Student: The target is a DUF1844 domain-containing protein from a Desulfobacteraceae bacterium: MKKDTDGRENGAAKETARPPLPEVNFSSFIFSLSSTALFHLGEIADPQTGEKKQDLPLAKHSIDTLGMLREKTKGNLSREEEKFLESILTELRLRYVKLTK

The starting antibody Fv, numbered sequentially along each chain, is: VH: QVQLVQSGGGVVQPGRSLKLSCLASGYDFETFWTNWVKQRPGRGLEWIGRILPILNIIHYNQDFKDRFTISRDKSKNTLYLQMNSLRPEDTAVYYCARTLNYSFADWGQGTLVTVSS VL: DIQMTQSPSTLSASVGDRVTITCKASENVFVLVSWYQQKPGKAPKLLIYGAAILQTGVPSRFSGSGSGTDFTLTISSLQPDDFATYYCGQLFSDPITFGQGTKVEVK

Modelled complex:
Amino acid sequence: MKKDTDGRENGAAKETARPPLPEVNFSSFIFSLSSTALFHLGEIADPQTGEKKQDLPLAKHSIDTLGMLREKTKGNLSREEEKFLESILTELRLRYVKLTK
Amino acid sequence: QVQLVQSGGGVVQPGRSLKLSCLASGYDFETFWTNWVKQRPGRGLEWIGRILPILNIIHYNQDFKDRFTISRDKSKNTLYLQMNSLRPEDTAVYYCARTLNYSFADWGQGTLVTVSS
Amino acid sequence: DIQMTQSPSTLSASVGDRVTITCKASENVFVLVSWYQQKPGKAPKLLIYGAAILQTGVPSRFSGSGSGTDFTLTISSLQPDDFATYYCGQLFSDPITFGQGTKVEVK
Repeated sequence: MKKDTDGRENGAAKETARPPLPEVNFSSFIFSLSSTALFHLGEIADPQTGEKKQDLPLAKHSIDTLGMLREKTKGNLSREEEKFLESILTELRLRYVKLTK
Repeated sequence: QVQLVQSGGGVVQPGRSLKLSCLASGYDFETFWTNWVKQRPGRGLEWIGRILPILNIIHYNQDFKDRFTISRDKSKNTLYLQMNSLRPEDTAVYYCARTLNYSFADWGQGTLVTVSS
Repeated sequence: DIQMTQSPSTLSASVGDRVTITCKASENVFVLVSWYQQKPGKAPKLLIYGAAILQTGVPSRFSGSGSGTDFTLTISSLQPDDFATYYCGQLFSDPITFGQGTKVEVK
């Protein structure tokens, strides 16, 4: 390990234990995609930079990806998963239409 | 293991200042937003502000911006809350909390600040 | 500012009961709502994020639902460990705001 105190500015990384990754499941994946869509809609900030930017073509791409997932997973989702995806798509599509009128 | 260890609380007289500390470990402190949250006795939660340490971007709840300052020391993985001109209504437990997935996933243990004459 | 209104403020329940707590946002927050449990003298603990996603390590008797402005936390069969105060919070728009809490106490 590099220096113990003020020497840490040498760019030597202090080893940190990696936090546990979230459990992989369908709803957390859909949530991640919805967050991407909201960012491109300009509704929320980039979690890495704190900046808000609107990119409606990328927002539409993200929303259409969620729409494709609904079609491809039809009949294979739990009731909770289905309601979550449908709610997300409805809200995002409504917001997209409002922003593009 | 993600940990946020808090310190710096105590009993102070009105009009004085106090600096609270929040030491982060078990994750990359610089790349996650960390927040300060106030909880008065028997009351709900009130957001004070947040910082992204790598870029030193700080956002405040406007209700606190005039007397409270958020800062960090990257070399110590430590977040600070500087509280000035303390009033009796500032008596509360103060938490630091890390943002993950647009939620407060990890919380410090809380620091009690008591402002009384 | 987005106001989060929880109901009820206090809920008396017995072990085994199905418990439902609601949270209403004054504006559309999409699914950027989280639920927290707090016991006296302790920090809040995240239960649910993204309105419906169970945090790692949280028992499956907890569930969340909703989008837009209306959100629900459900405990399917209340356990002794579940007597606590519950808060919703929105991280969609600054300032981040929380409901005023729902205390779940022994009937």

Tutor: All the structures and binding changes here are computational predictions, not experimental observations.

Student: Is binding lower or higher after F to W at light position 30?

Tutor: Lower, by prediction, so the start remains the working design. Light F30 lies against target L38, E91, L92 and R95. W keeps these and adds E43, but light N28 loses its hydrogen bond to target E91, and light L32 leaves target L38. The larger ring may displace its neighbours.

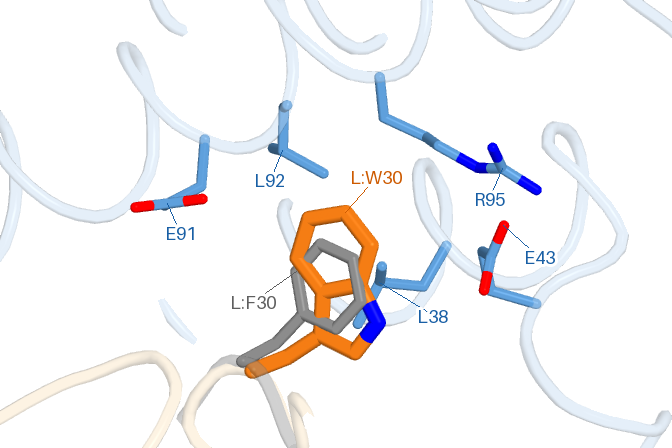
F to W at light position 30, with the old side chain gray, the new one orange, and target L38, E43, E91, L92 and R95 blue. Dashes in these pictures mark polar contacts in a single prediction; some don't hold up in repeat predictions, and the text doesn't count them.

Student: Is the mutant with L to W at heavy position 55 and T to I at light position 56 stronger or weaker?

Tutor: Much weaker, as modelled. Heavy W55 still meets target T49, while light position 56 loses its faint contact with target P22 and E23. The antibody shifts, and light F30 loses target R95. Either mutation could be responsible.

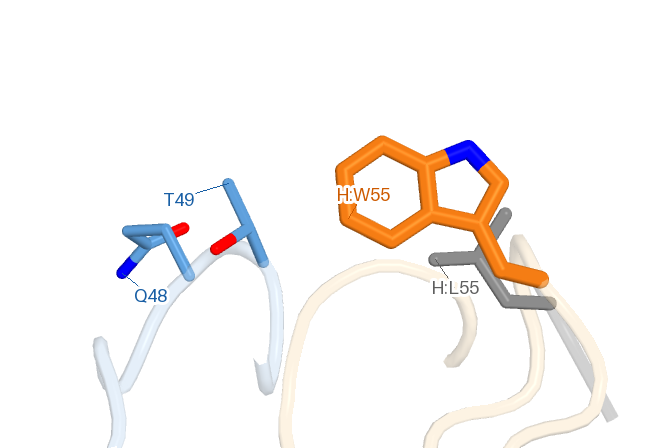
L to W at heavy position 55, beside target Q48 and T49.

Student: Will the target be bound less tightly after F to L at heavy position 104?

Tutor: No, the prediction is tighter binding, and this becomes the working design. Neither side chain at this CDR-H3 position touches the target steadily, so contacts don't explain the gain.

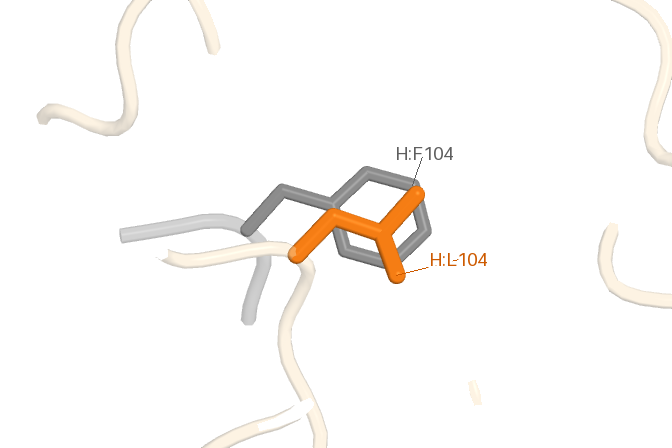
F to L at heavy position 104, with no target residue close enough to show.

Student: Which word fits D to E at heavy position 28: stronger or weaker?

Tutor: Neither; predicted binding is about equal, so D stays. D has no stable target contact, and E only brushes target T16 while preserving the negative charge.

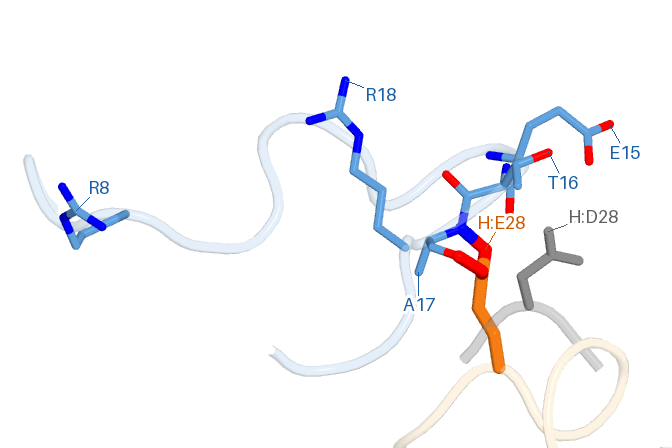
D to E at heavy position 28, with target R8, E15, T16, A17 and R18.

Student: Does T to V at heavy position 31, with F to M at light position 30, push affinity up or down?

Tutor: Far down, in the model. Heavy V31 grazes target K3, where T has no steady contact. Light M30 keeps the ring's partners, but the binding pose moves, and heavy Y102 picks up target S35. A flexible chain may replace a flat ring poorly, though the two mutations aren't separated.

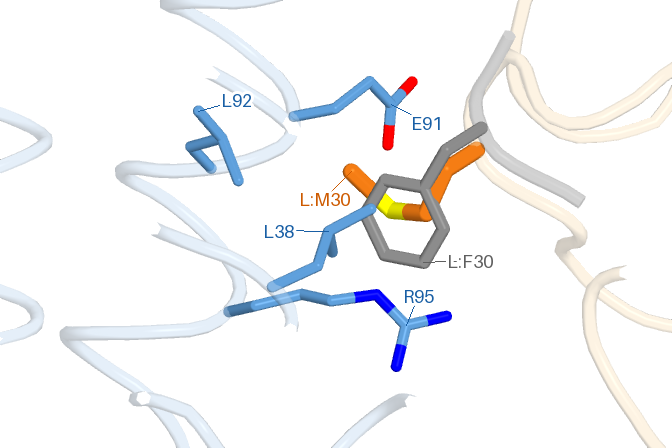
F to M at light position 30, with target L38, E91, L92 and R95.

Student: Does D to L at heavy position 28 raise, lower or preserve binding?

Tutor: It lowers predicted binding sharply. L brushes target T16 just as E does, so that contact can't explain it. Since D and E fare alike, this CDR-H1 position may prefer an acidic, or at least polar, side chain.

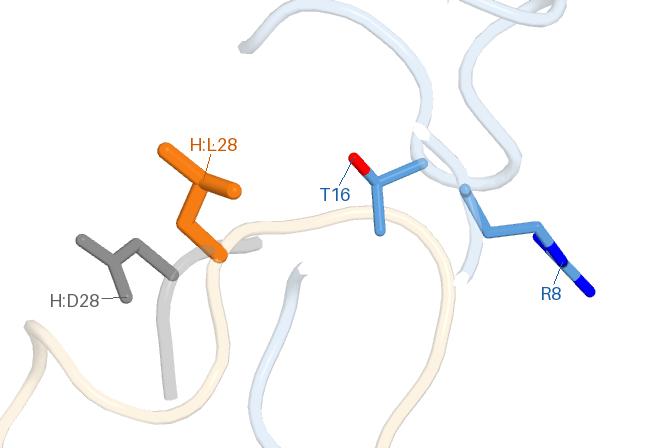
D to L at heavy position 28, near target R8 and T16.

Student: Is binding lower or higher with Y to H at heavy position 27 and T to W at heavy position 31?

Tutor: It's computed to be much lower. Heavy position 27 trades a marginal contact with target E15 for one with T16, and heavy W31 just reaches target Q48. Such small differences leave the drop unexplained.

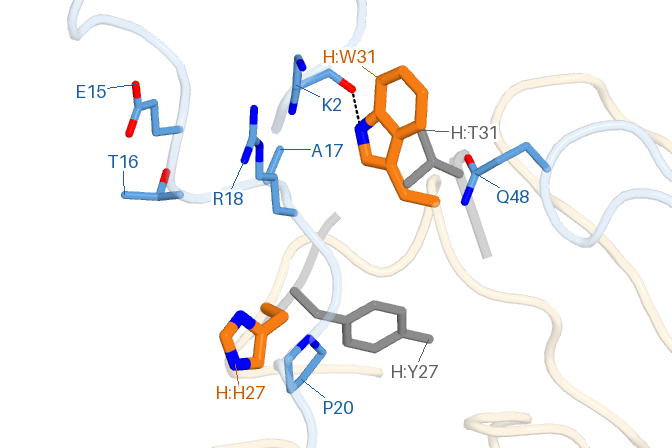
Y to H at heavy position 27 and T to W at heavy position 31, with target residues including E15, T16 and Q48.

Student: Do Y to V at light position 49 and I to L at light position 53 make a stronger or weaker binder?

Tutor: A weaker one, by prediction. Both positions still touch target F31, and light L53 retains target S27, S28 and F84. Elsewhere, light F30 exchanges target R95 for S34, light N28 gains a hydrogen bond to R95, and heavy Y102 meets target S35. Shape may matter around target F31, beyond simply being hydrophobic.

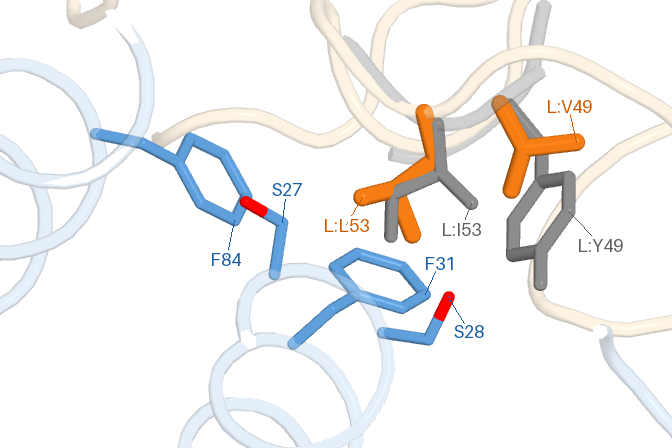
Y to V at light position 49 and I to L at light position 53, with target S27, S28, F31 and F84.

Student: Is the target held less tightly after V to Y at light position 31 and L to N at light position 32?

Tutor: Yes, far less tightly, the model suggests. Light V31 normally nestles against target F31, F84 and I88, and light L32 against target F31, L38 and I44. The mutant can't be placed reliably, so its contacts are unknown. Added bulk or polarity could disrupt this hydrophobic patch.

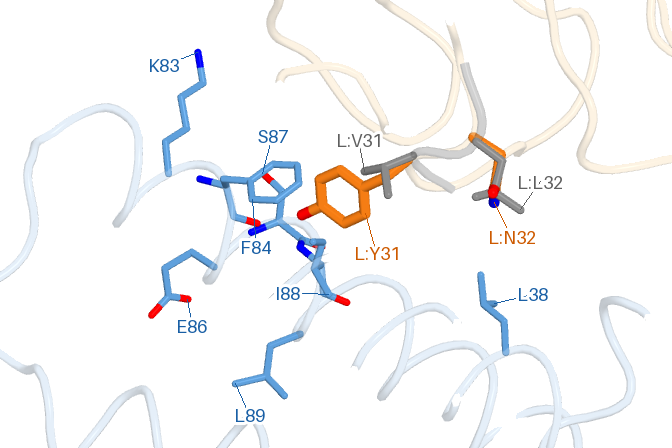
V to Y at light position 31 and L to N at light position 32, overlaid on the earlier pose, with target residues including L38, F84 and I88.

Student: Pick the word for Y to E at heavy position 27 with Y to Q at heavy position 102: stronger or weaker?

Tutor: Much weaker in the prediction. Heavy position 27 loses its faint contact with target E15, and heavy Q102 keeps target F31 but loses I44. Light F30 trades target R95 for S34 and I88, while light N28 hydrogen-bonds to R95. Losing the ring at heavy position 102 may hurt, but its effect isn't isolated.

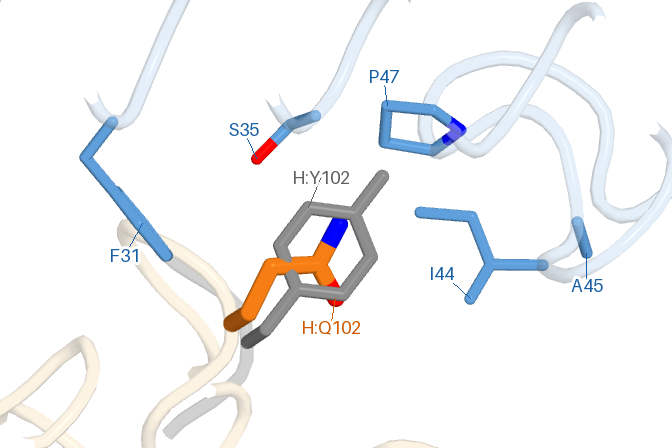
Y to Q at heavy position 102, with target F31, S35, I44, A45 and P47.

Student: Would F to L at light position 30 move affinity up or down?

Tutor: Predicted affinity goes far down, and there is no trustworthy pose to read new contacts from. L is hydrophobic too, which suggests that target L38, E91, L92 and R95 suit an aromatic ring of F's size in particular.

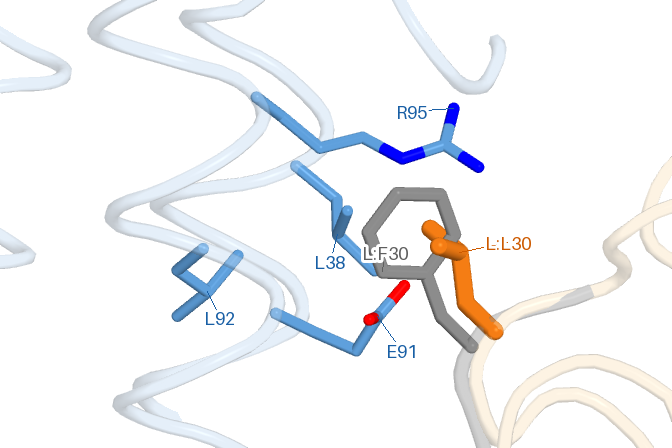
F to L at light position 30, with target L38, E91, L92 and R95.

Student: Do Y to R at heavy position 27 and I to L at heavy position 57 raise, lower or preserve binding?

Tutor: They lower it, as modelled. Heavy position 27 no longer grazes target E15, heavy L57 skims target G50 as well as T49, and light L32 loses target L38. The cause is unclear.

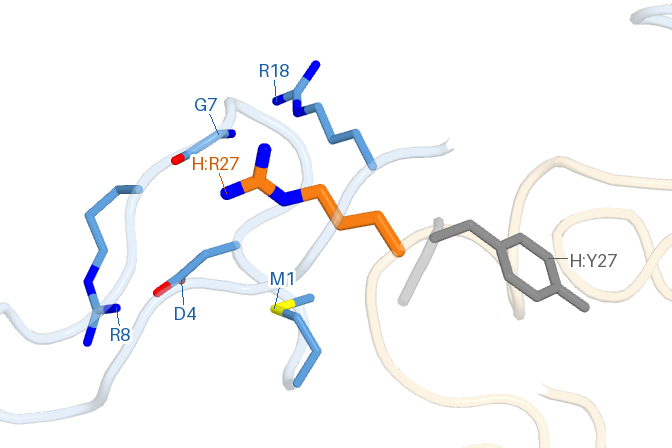
Y to R at heavy position 27, with the old binder overlaid on the new pose, near target M1, D4, G7, R8 and R18.

Student: Is binding lower or higher after L to K at heavy position 55 and F to K at light position 92?

Tutor: Higher, by prediction, and both join the working design. Light K92 gives up target I44 but forms a salt bridge with E43. Heavy K55 skims target Q48 and T49 as L does, and light F30 trades target L92 for E43. The charge pairing is a plausible cause, though either mutation may contribute.

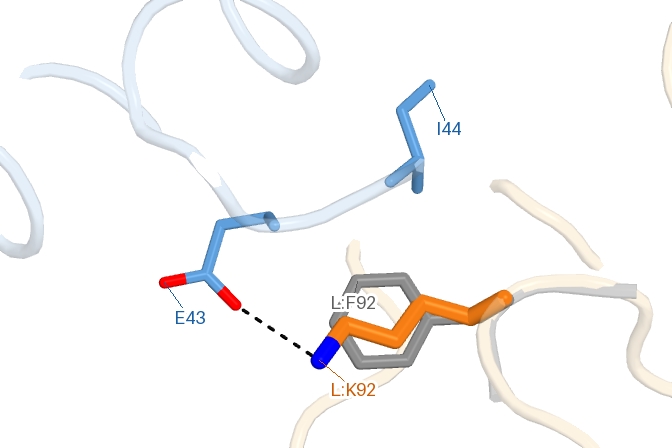
F to K at light position 92, with target E43 and I44.

Student: Is the mutant with F to I at heavy position 29 and L to G at heavy position 100 stronger or weaker?

Tutor: Stronger in the model, so both are kept. Neither position contacts the target steadily, before or after. Yet heavy Y27 gains target R18, heavy R98 gains target P19, and heavy Y102 gains target P47. Smaller side chains may let the loops settle closer.

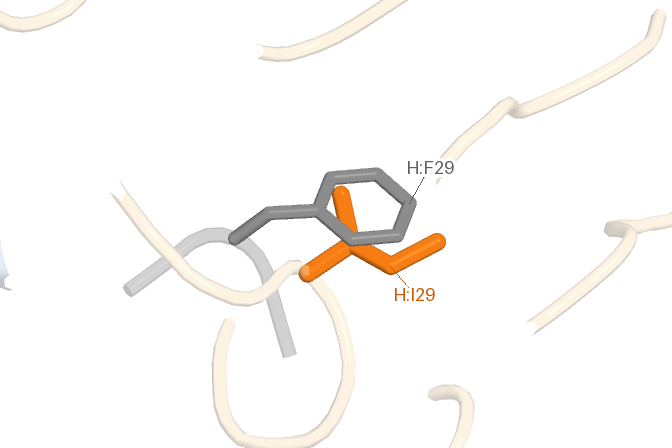
F to I at heavy position 29, with no target residue near enough to draw.

Student: Will binding be less tight after K to I at heavy position 55 and K to F at light position 92?

Tutor: Yes, that's the prediction, so both lysines stay. Heavy position 55 rests on target T49 either way. Light F92 regains target I44 but loses the salt bridge, and light F30 returns from target E43 to L92. This supports the value of the charge pair without isolating it.

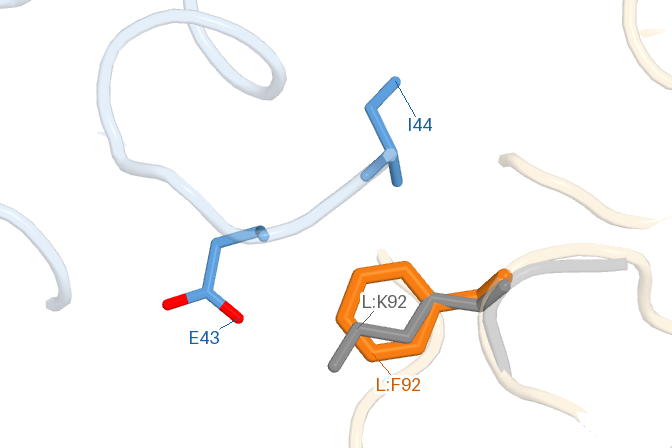
K to F at light position 92, with target E43 and I44.

Student: Which design is best overall?

Tutor: The one with heavy I29, K55, G100 and L104 and light K92. It has a confidently modelled interface and is predicted to bind far better than the start: VH: QVQLVQSGGGVVQPGRSLKLSCLASGYDIETFWTNWVKQRPGRGLEWIGRILPIKNIIHYNQDFKDRFTISRDKSKNTLYLQMNSLRPEDTAVYYCARTGNYSLADWGQGTLVTVSS VL: DIQMTQSPSTLSASVGDRVTITCKASENVFVLVSWYQQKPGKAPKLLIYGAAILQTGVPSRFSGSGSGTDFTLTISSLQPDDFATYYCGQLKSDPITFGQGTKVEVK

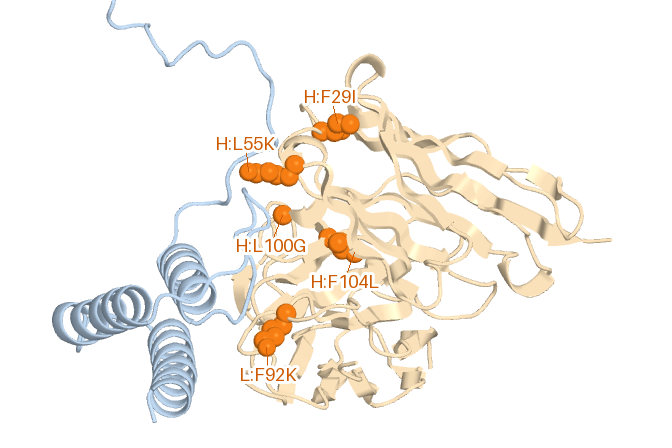
The final complex, with the target pale blue, the binder pale orange and side chains that differ from the start as orange spheres.

Student: What does this target want from a binder?

Tutor: The predictions favor closely fitted hydrophobic side chains over target F31, L38, I44, F84 and I88, supplied by light V31, L32, Y49, A52 and I53 and heavy Y102. They favor F over W or L at light position 30, and probably a positive charge at light position 92 facing target E43. The best design also has hydrogen bonds from light N28 to target E91 and from heavy W33 to the backbone of target P47, while heavy V2, Y27, F32 and R98 surround target P19.

Away from direct contact, they favor L at heavy position 104, smaller residues at heavy positions 29 and 100 together, and an acidic residue over L at heavy position 28. They argue against replacing the contacting rings of light F30 or, less certainly, heavy Y102, and against combining extra bulk and polarity at light positions 31 and 32.